# An antibody Fv against a bacterial ArsR-type protein

The target was a bacterial HTH arsR-type domain-containing protein: MSLVSDDQLERAASIFRAAGDVSRLKLLHRLSDGEWCVTELAEAAGVGLSTVSQQLRLLRAERIVARRRAGKHIFYSLADAHVSDLIHSAIEHAAEPHSHDRHDDTDGA

The starting Fv, with heavy chain (HC) and light chain (LC) each numbered sequentially: VH: QVQLKESGPGLVAPSQSLSITCTVSGFSLTSYRVSWIRQPPGKGLEWLGVIKSNGEKEYNSAFLSRLSISKDNSKSQVFLKMNSLQTDDTAIYYCVRIQFGALAVWGAGTTVTVSS VL: DVLMTQTPLSLPVSLGDQASISCRSSQSLEFAKGLNYLEWYLQKPGQSPQLLIYKAEIRDSGVPDRFSGSGSGTDFTLKINRVEAEDLGLYYCFQSRHDPHTFGGGTKLEIK

Modelled complex:
């Protein structure tokens, strides 16, 4: 049995605060499907490059996303498998139709 | 080490169906797209379609009526099915992992010959 | 479908030569300013194709710097600064901007 420190809980809370915004979740959802450059992320989110860059900087500070430069482009990805699992689970859970489902539980797997 | 390995029937009669299994390792199908490409003998490359990490598919419209792509994430397998084969469907069939929006890691391919 | 026209169809060279391969598309491959969905692939004899260049100009990891891609819109070029024996084979351009994604017809780089 291992103890979870208050520092670990505070860091986890900081990660959830950084990811807990619809605009940032749109970026994280796109990044759950591979690696994308800043221009592609801006077009997908429907916002300007400076706005997306600010959001990605916040997510990178919490190590939710990683960045790699290639030529004149900067690519982003989810930081690791733990983050990928977290984002996948949150979005999948949010798609479950609990409030409008009288006869169907899509919580399947 | 990212790997993709196609397994198919080899020889198929005309009008029959083709089924190819792509077994992947070194990555999760929940995080990457996989595309199918074919190469007829002595000819160039032809894009067949893609399955996205969330299971959505896009097909080349020339094959839409007879092509199906699916996957089983837990088994790390992607499947290609093509109905109503003709002799000009003879080709090497490849599955390919998409990275950076590109056809980054290719399987070795499997040869399918359609002959009566 | 977007037509991808490669020239030349055959490019005989001596080792150490500079080689240049053209790819022209029937529609613009620009997704956004300075970002083109054009890729280059090499298929060596008996092998699967391998990615060389993506986004028109970015070399894939492990690709020697003698390879360079350039161009935008509808006109793209792959250059090989000093051809080596391992560079021989079939070169394909590929566009992923428009559905269906399409390949060029190929260029065979071969010894003179």
């Amino acid at each position: 049995m291992s103890l979870v420190s208050d520092d670990q809980l505070e860091r986890a809370a900081s990660i959830f605060r950084a990811a807990g915004d619809v605009s940032r979740l749109k970026l994280l959802h796109r990044l759950s499907d591979g690696e994308w450059c800043v221009t592609e992320l801006a077009e997908a989110a429907g916002v300007g490059l400076s706005t997306v860059s600010q959001q990605l900087r916040l997510l990178r500070a919490e190590r939710i996303v990683a960045r790699r430069r290639a030529g004149k482009h900067i690519f982003y990805s989810l930081a690791d498998a733990h983050v990928s699992d977290l984002i996948h689970s949150a979005i999948e859970h949010a798609a479950e139709p609990h409030s409008h489902d009288r006869h169907d539980d899509t919580d399947g797997a | 080490q990212v790997q993709l390995k196609e397994s198919g029937p080899g020889l198929v009669a005309p009008s029959q169906s083709l089924s190819i299994t792509c077994t992947v390792s070194g990555f999760s199908l929940t995080s990457y797209r996989v595309s199918w490409i074919r190469q007829p003998p002595g000819k160039g490359l032809e894009w067949l379609g893609v399955i996205k990490s969330n299971g959505e598919k896009e097909y080349n419209s020339a094959f839409l009526s007879r092509l199906s792509i699916s996957k089983d994430n837990s088994k790390s397998q992607v499947f290609l099915k093509m109905n109503s084969l003709q002799t000009d469907d003879t080709a090497i069939y490849y599955c390919v992992r998409i990275q950076f929006g590109a056809l980054a890691v290719w399987g070795a391919g499997t040869t399918v010959t359609v002959s009566s | 479908d977007v037509l991808m026209t490669q020239t030349p169809l055959s490019l005989p060279v001596s080792l150490g030569d500079q080689a240049s391969i053209s790819c022209r598309s029937s529609q613009s491959l620009e997704f956004a300013k300075g970002l083109n969905y054009l890729e280059w692939y090499l298929q060596k004899p008996g092998q699967s194709p391998q990615l060389l260049i993506y986004k028109a100009e970015i070399r894939d990891s492990g690709v020697p710097d003698r390879f360079s891609g350039s161009g935008s819109g509808t006109d793209f070029t792959l250059k090989i600064n000093r051809v080596e024996a391992e560079d021989l084979g079939l070169y394909y351009c590929f566009q992923s901007r428009h559905d269906p994604h399409t390949f060029g017809g190929g260029t065979k780089l071969e010894i003179k």

All structures and binding effects described here were predicted by computation, and none was measured.

## The heavy-chain loops and their light-chain neighbors

The first mutant combined HC R33K and F100Y with LC G34Y and Y54D. HC Arg33 had formed a salt bridge with target Asp33, and HC Phe100 had packed against target Glu35, Arg68 and Phe75. The two LC residues had only grazed the target. Built from the starting design, this mutant was predicted to be a much weaker binder. It could not be placed reliably on the target, so no single mutation could be blamed.

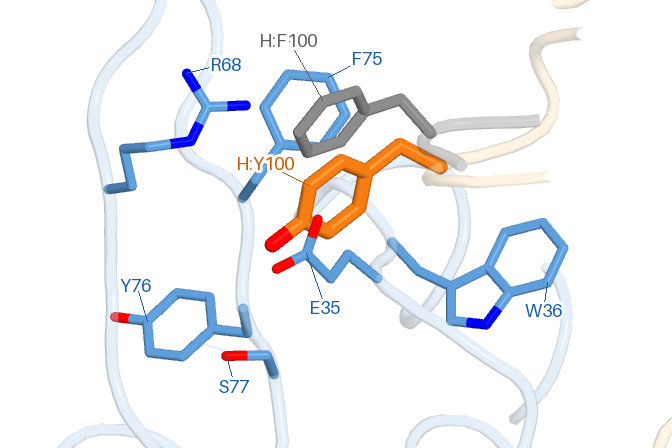
HC F100Y is overlaid on the earlier pose near target Glu35, Arg68 and Phe75, with the old side chain gray, the new one orange and target residues blue. The close-ups each come from a single predicted structure, whose polar contacts are dashed; the text goes by what most predictions agree on, which may be fewer bonds.

Next came HC S31K and K52R with LC F31S and G34D. HC Ser31 had shared a backbone hydrogen bond with target Gly34, and LC Phe31 had rested on target Glu40 and Glu43, while the other two made glancing contact. Together, the changes sharply decreased predicted affinity. No dependable pose emerged; losing the phenyl ring or crowding the close backbone approach at HC 31 may have contributed.

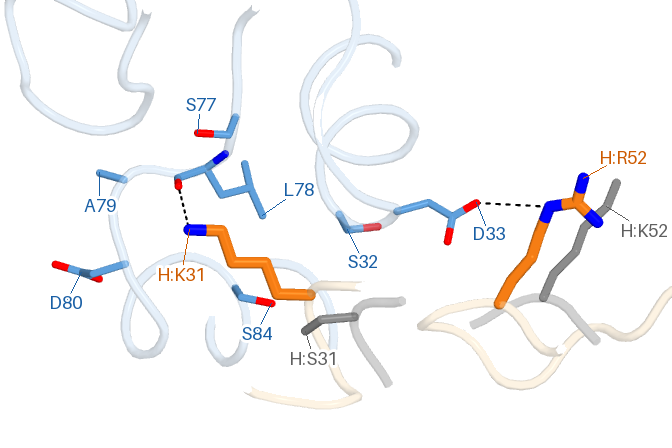
HC S31K and K52R are shown with target Ser32, Asp33, Asp80 and Ser84.

## The light chain at target Glu40 and Phe75

The third mutant carried LC A32G, Y37L, Y54L and I58R. Tyr37 had hydrogen-bonded to target Glu40, and Ile58 had packed on target Ala70, His73 and Phe75; Ala32 and Tyr54 were peripheral. The expectation from modelling was that this set weakened binding. Its placement was uncertain, but leucine could not supply the hydrogen bond, and arginine plausibly suited the largely nonpolar patch poorly.

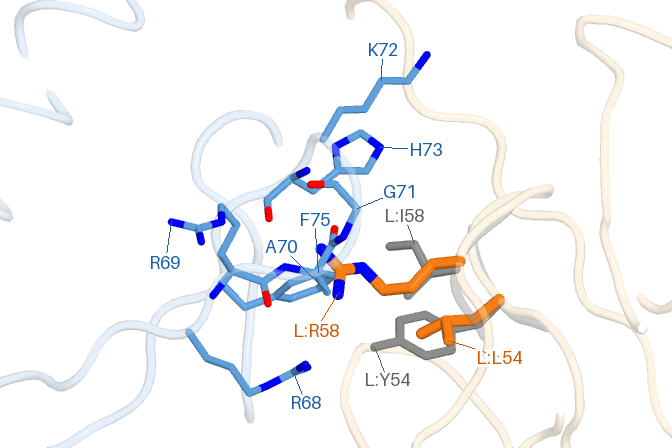
LC I58R and Y54L are overlaid on the earlier pose near target Arg68, Ala70, His73 and Phe75.

HC K52Y was then paired with LC L35K. HC Lys52 had brushed target Asp33, and LC Leu35 had lain against target Thr39 and His73. The pair was predicted to be strongly unfavorable for binding. The model settled on no clear arrangement. One possibility was that lysine paid for shedding water at a site where leucine had simply packed.

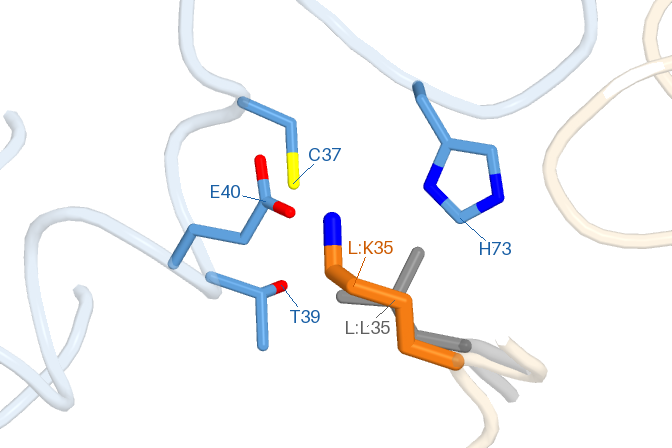
LC L35K is overlaid on the earlier pose beside target Thr39, Glu40 and His73.

LC Y37F and I58L revisited the tyrosine bonded to target Glu40 and the isoleucine on target Ala70, His73 and Phe75. Set against the current lead, still the starting design, this mutant was a far weaker binder in the prediction. It had no trustworthy pose. Both mutations look conservative, yet one removes a hydrogen-bonding hydroxyl and the other moves a branch point, and either could have mattered.

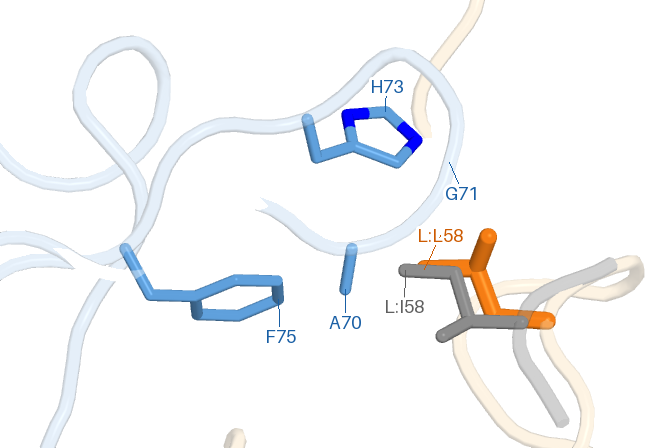
LC I58L is shown with target Ala70, Gly71, His73 and Phe75.

## The heavy chain along target Ser32 to Glu35

The sixth mutant combined HC S53T with LC D99P. HC Ser53 had hydrogen-bonded to target Asp33, whereas LC Asp99 had no lasting contact. The mutant was predicted to be neither appreciably stronger nor weaker, and was not kept. HC Thr53 retained the Asp33 bonds and reached target Ser32 and His88, while LC Pro99 stayed clear. The HC Thr30 backbone gained bonds to target Ser84 and His88, but HC Ser31 lost its bond to target Gly34, so gains and losses may have cancelled.

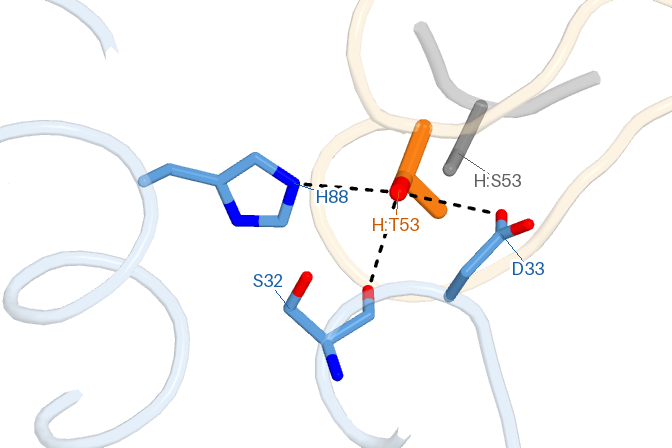
HC S53T is shown with target Ser32, Asp33 and His88.

HC T30L, S31G and Q99S were next combined with LC G34D. HC Thr30 had skimmed target Ser32, HC Ser31 had bonded to the target Gly34 backbone, HC Gln99 had hydrogen-bonded to target Glu35, and LC Gly34 had grazed target Lys72 and His73. These changes greatly increased predicted affinity, and all four were carried forward in a new lead.

HC Leu30 packed on target His88, and HC Gly31 preserved the backbone bond. HC Ser99 gave up the Glu35 bond, but the neighboring Phe100 backbone gained one. LC Asp34 made a backbone hydrogen bond with target His73. Smaller residues at HC 31 and 99 may have let the loops sit closer, although no mutation was isolated, and G34D had also appeared in the much weaker second mutant.

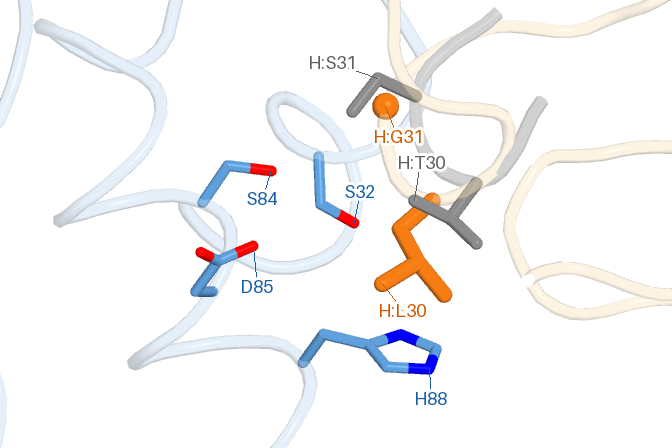
HC S31G and T30L are shown with target Ser32, Ser84, Asp85 and His88.

## The aromatic contacts and surrounding loops

On this lead, HC F100Y was paired with LC Y37R. HC Phe100 had packed on target Glu35 and Phe75, and LC Tyr37 had bonded to target Glu40. The computed verdict was that the pair greatly weakened binding. No convincing complex was obtained. Arginine might seem a natural partner for glutamate, but it may not have replaced the ring's packing, and the added hydroxyl at HC 100 may have fitted poorly.

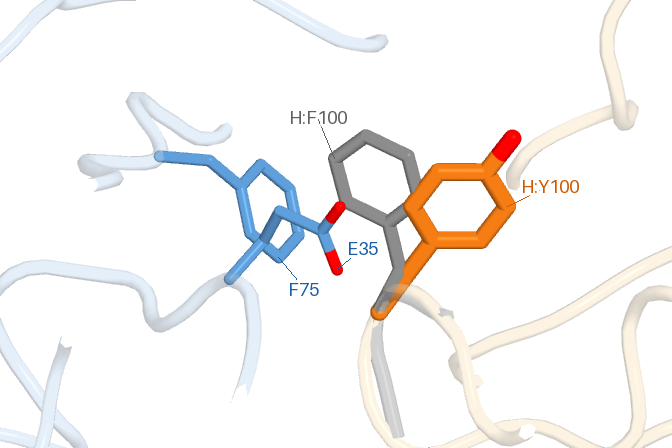
HC F100Y is overlaid on the earlier pose beside target Glu35 and Phe75.

The ninth mutant carried HC S53Q and N54T with LC F31Y and I58K. HC Ser53 had bonded to target Ser32 and Asp33, and HC Asn54 had touched target His29. LC Phe31 had covered target Glu40 and Glu43, and LC Ile58 target Ala70 and Phe75. The combination was modelled as highly unfavorable for binding. Its position was unresolved, though glutamine may have been too long for a site that accepted serine and threonine.

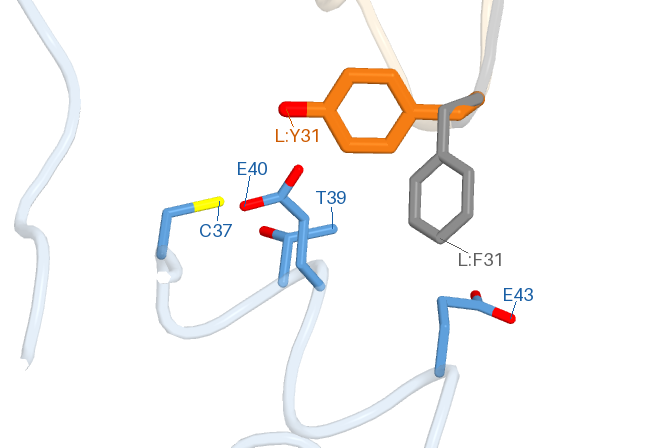
LC F31Y is overlaid on the earlier pose near target Thr39, Glu40 and Glu43.

HC L30S, G31Y and F100L followed, together with LC F31R. The original residues had met target His88, the Gly34 backbone, Glu35 with Phe75, and Glu40 with Glu43, respectively. Against the current lead, this mutant was predicted to bind far more weakly. It gave no reliable pose. Removing both phenyl rings while replacing glycine with a bulky residue probably disturbed several parts of the fit.

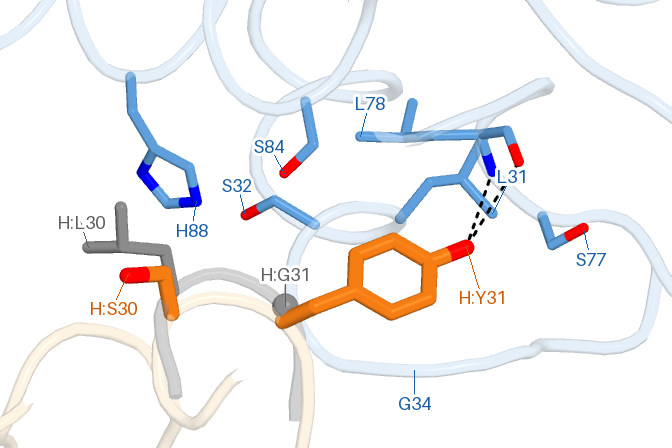
HC G31Y and L30S are shown with target Ser32, Gly34, Ser84 and His88.

## Target His88 and the light-chain contacts

HC L30I was joined by LC I58T. HC Leu30 had packed on target His88, and LC Ile58 on target Ala70 and Phe75. Built from the current lead, the mutant came out as much the weaker binder in the prediction. HC Ile30 merely brushed target Ile91 and Glu92, LC Thr58 kept Ala70 but lost Phe75, and the HC Phe100 backbone bond to target Glu35 disappeared. Poorer packing at both sites was a likely cause.

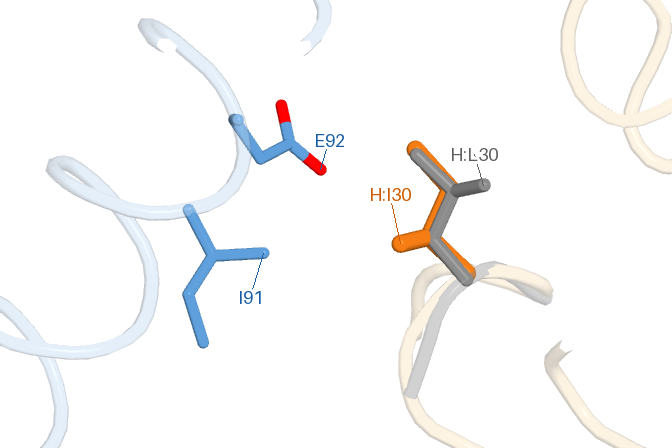
HC L30I is shown near target Ile91 and Glu92, with the old binder laid onto the new pose.

The twelfth mutant contained LC L35R and Y37V. Leu35 had packed against target Thr39 and His73, and Tyr37 had bonded to target Glu40. The changes decreased computed affinity steeply. The binding mode was again uncertain, but the result matched earlier losses in mutants that put a charge at LC 35 or removed the tyrosine at LC 37.

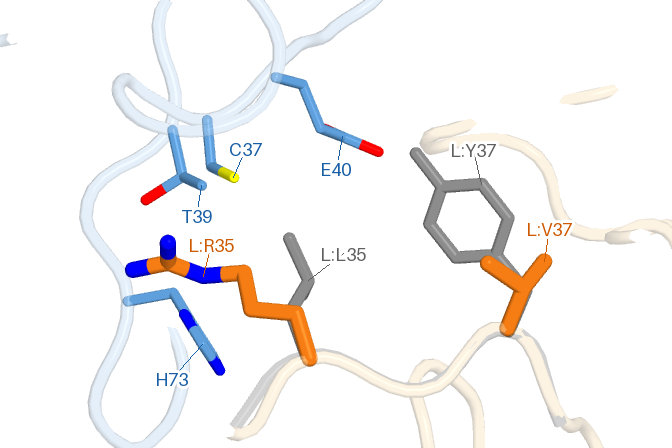
LC L35R and Y37V are overlaid on the earlier pose near target Thr39, Glu40 and His73.

## CDR-H1 at target Ser84 and Asp85, and the wider interface

HC L30T, which restored the starting residue, came with HC N54S. Leu30 had rested on target His88, and Asn54 on target His29. The prediction was that this pair strengthened binding, and the mutant became the current lead.

HC Thr30 now hydrogen-bonded to target Ser84 and Asp85 while packing on His88, and HC Ser54 hardly touched target His29. HC Ser28 also bonded to target Asp85, and HC Tyr32 to the target Ser32 backbone, although HC Arg33 lost its salt bridge. Threonine's hydroxyl seemed to suit this polar helix face. Since the same threonine had done little in the starting design, its contacts probably depended on the surrounding mutations.

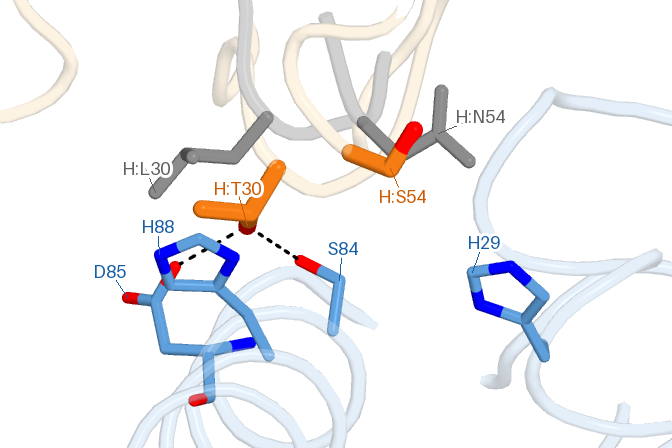
HC L30T and N54S are shown with target His29, Ser84, Asp85 and His88.

HC T30Y was then paired with LC I58T, replacing the threonine bonded to target Ser84 and Asp85 and the isoleucine on target Ala70 and Phe75. This was predicted to be very unfavorable for binding. HC Tyr30 kept only the His88 packing, LC Thr58 again missed Phe75, and HC Tyr32 lost its contacts. The HC Arg33 salt bridge returned, but apparently could not compensate.

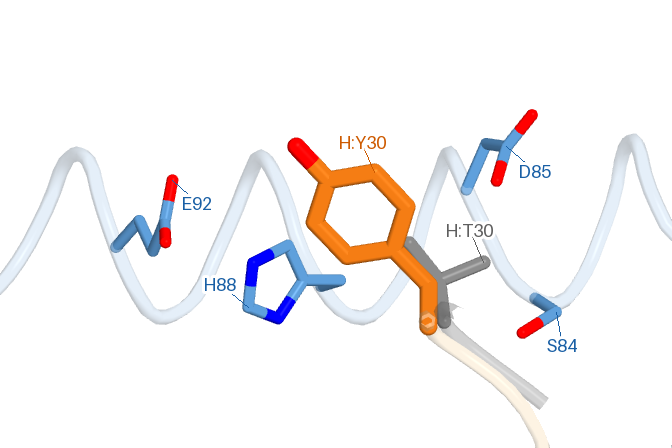
HC T30Y is shown with target Ser84, Asp85, His88 and Glu92.

Another mutant combined HC F100Y with LC F31A, Y54W and I58L. HC Phe100 had packed on target Glu35, Arg68 and Phe75, and LC Phe31 on target Glu40 and Glu43. LC Ile58 had covered target Ala70 and Phe75, which LC Tyr54 only grazed. Compared with the current lead, it was a far weaker modelled binder. LC Trp54 gained packing on Ala70 and Phe75, but HC Tyr100 kept only Glu35, LC Leu58 only Ala70, and LC Ala31 scarcely reached Glu43. HC Ser28 and Thr30 also lost hydrogen bonds, suggesting a broadly loosened fit.

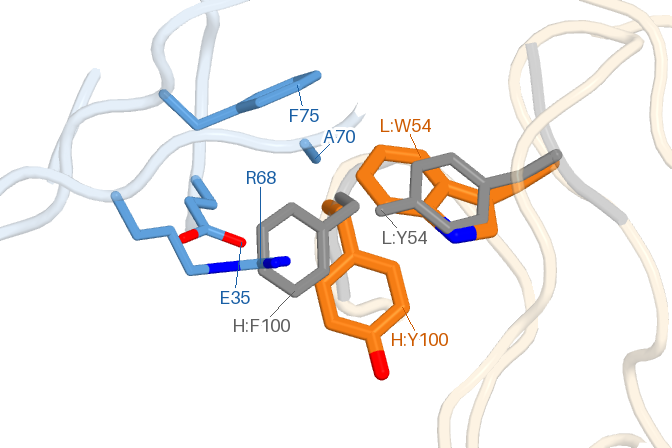
HC F100Y and LC Y54W are shown with target Glu35, Arg68, Ala70 and Phe75.

HC G31E, Y32H, S99G and G101D were also tried together. Gly31 and Tyr32 had made backbone bonds with target Gly34 and Ser32, while Ser99 and Gly101 had skirted target Glu35. Built from the current lead, the mutant was expected to bind much more weakly. HC Glu31 instead bonded to the target Ala81 backbone, the other three had no persistent contact, and HC Ser28 lost target Asp85. The loop seemed displaced, and aspartate near target Glu35 may have added repulsion.

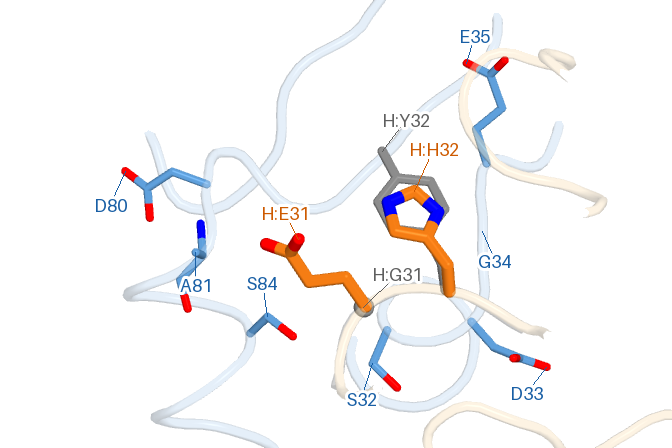
HC G31E and Y32H are shown with target Ser32, Gly34, Glu35 and Ala81.

## What the target wants from a binder

The best design was the thirteenth mutant, predicted to bind far better than the start through a confidently modelled interface. It retained HC S31G, N54S and Q99S and LC G34D.

Its sequence: VH: QVQLKESGPGLVAPSQSLSITCTVSGFSLTGYRVSWIRQPPGKGLEWLGVIKSSGEKEYNSAFLSRLSISKDNSKSQVFLKMNSLQTDDTAIYYCVRISFGALAVWGAGTTVTVSS VL: DVLMTQTPLSLPVSLGDQASISCRSSQSLEFAKDLNYLEWYLQKPGQSPQLLIYKAEIRDSGVPDRFSGSGSGTDFTLKINRVEAEDLGLYYCFQSRHDPHTFGGGTKLEIK

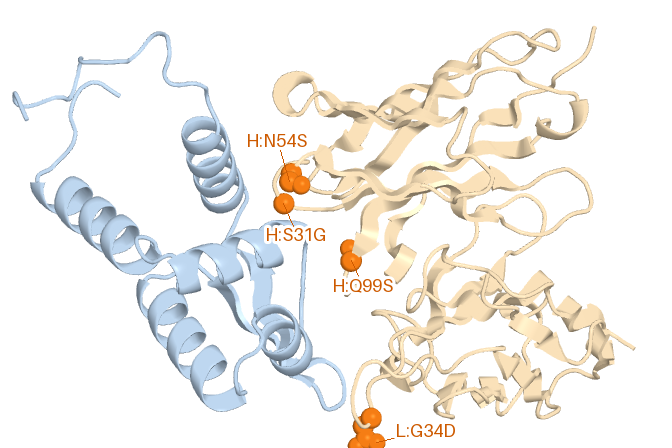
The final complex is shown with the target pale blue, the binder pale orange and side chains that differ from the start as orange spheres.

On the heavy chain, the predictions favored small hydroxyl side chains at 28 and 30 facing target Ser84 and Asp85, and at 53 facing target Ser32 and Asp33. Glycine at 31 and tyrosine at 32 paired with the target backbone, and Arg33 packed on target Asp33 and Trp36 without needing its salt bridge. Phenylalanine was preferred at 100, against target Glu35, Arg68 and Phe75.

On the light chain, they favored Phe31 and Leu35 for packing around target Thr39 and Glu40, Tyr37 and Lys55 as polar partners for Glu40, and Ile58 on target Ala70 and Phe75.

The predictions argued against large residues at HC 31, positive charges at LC 35 or 58, and even conservative swaps at HC 100, LC 37 and LC 58. Because every mutant carried several mutations, these preferences remained inferences from combinations.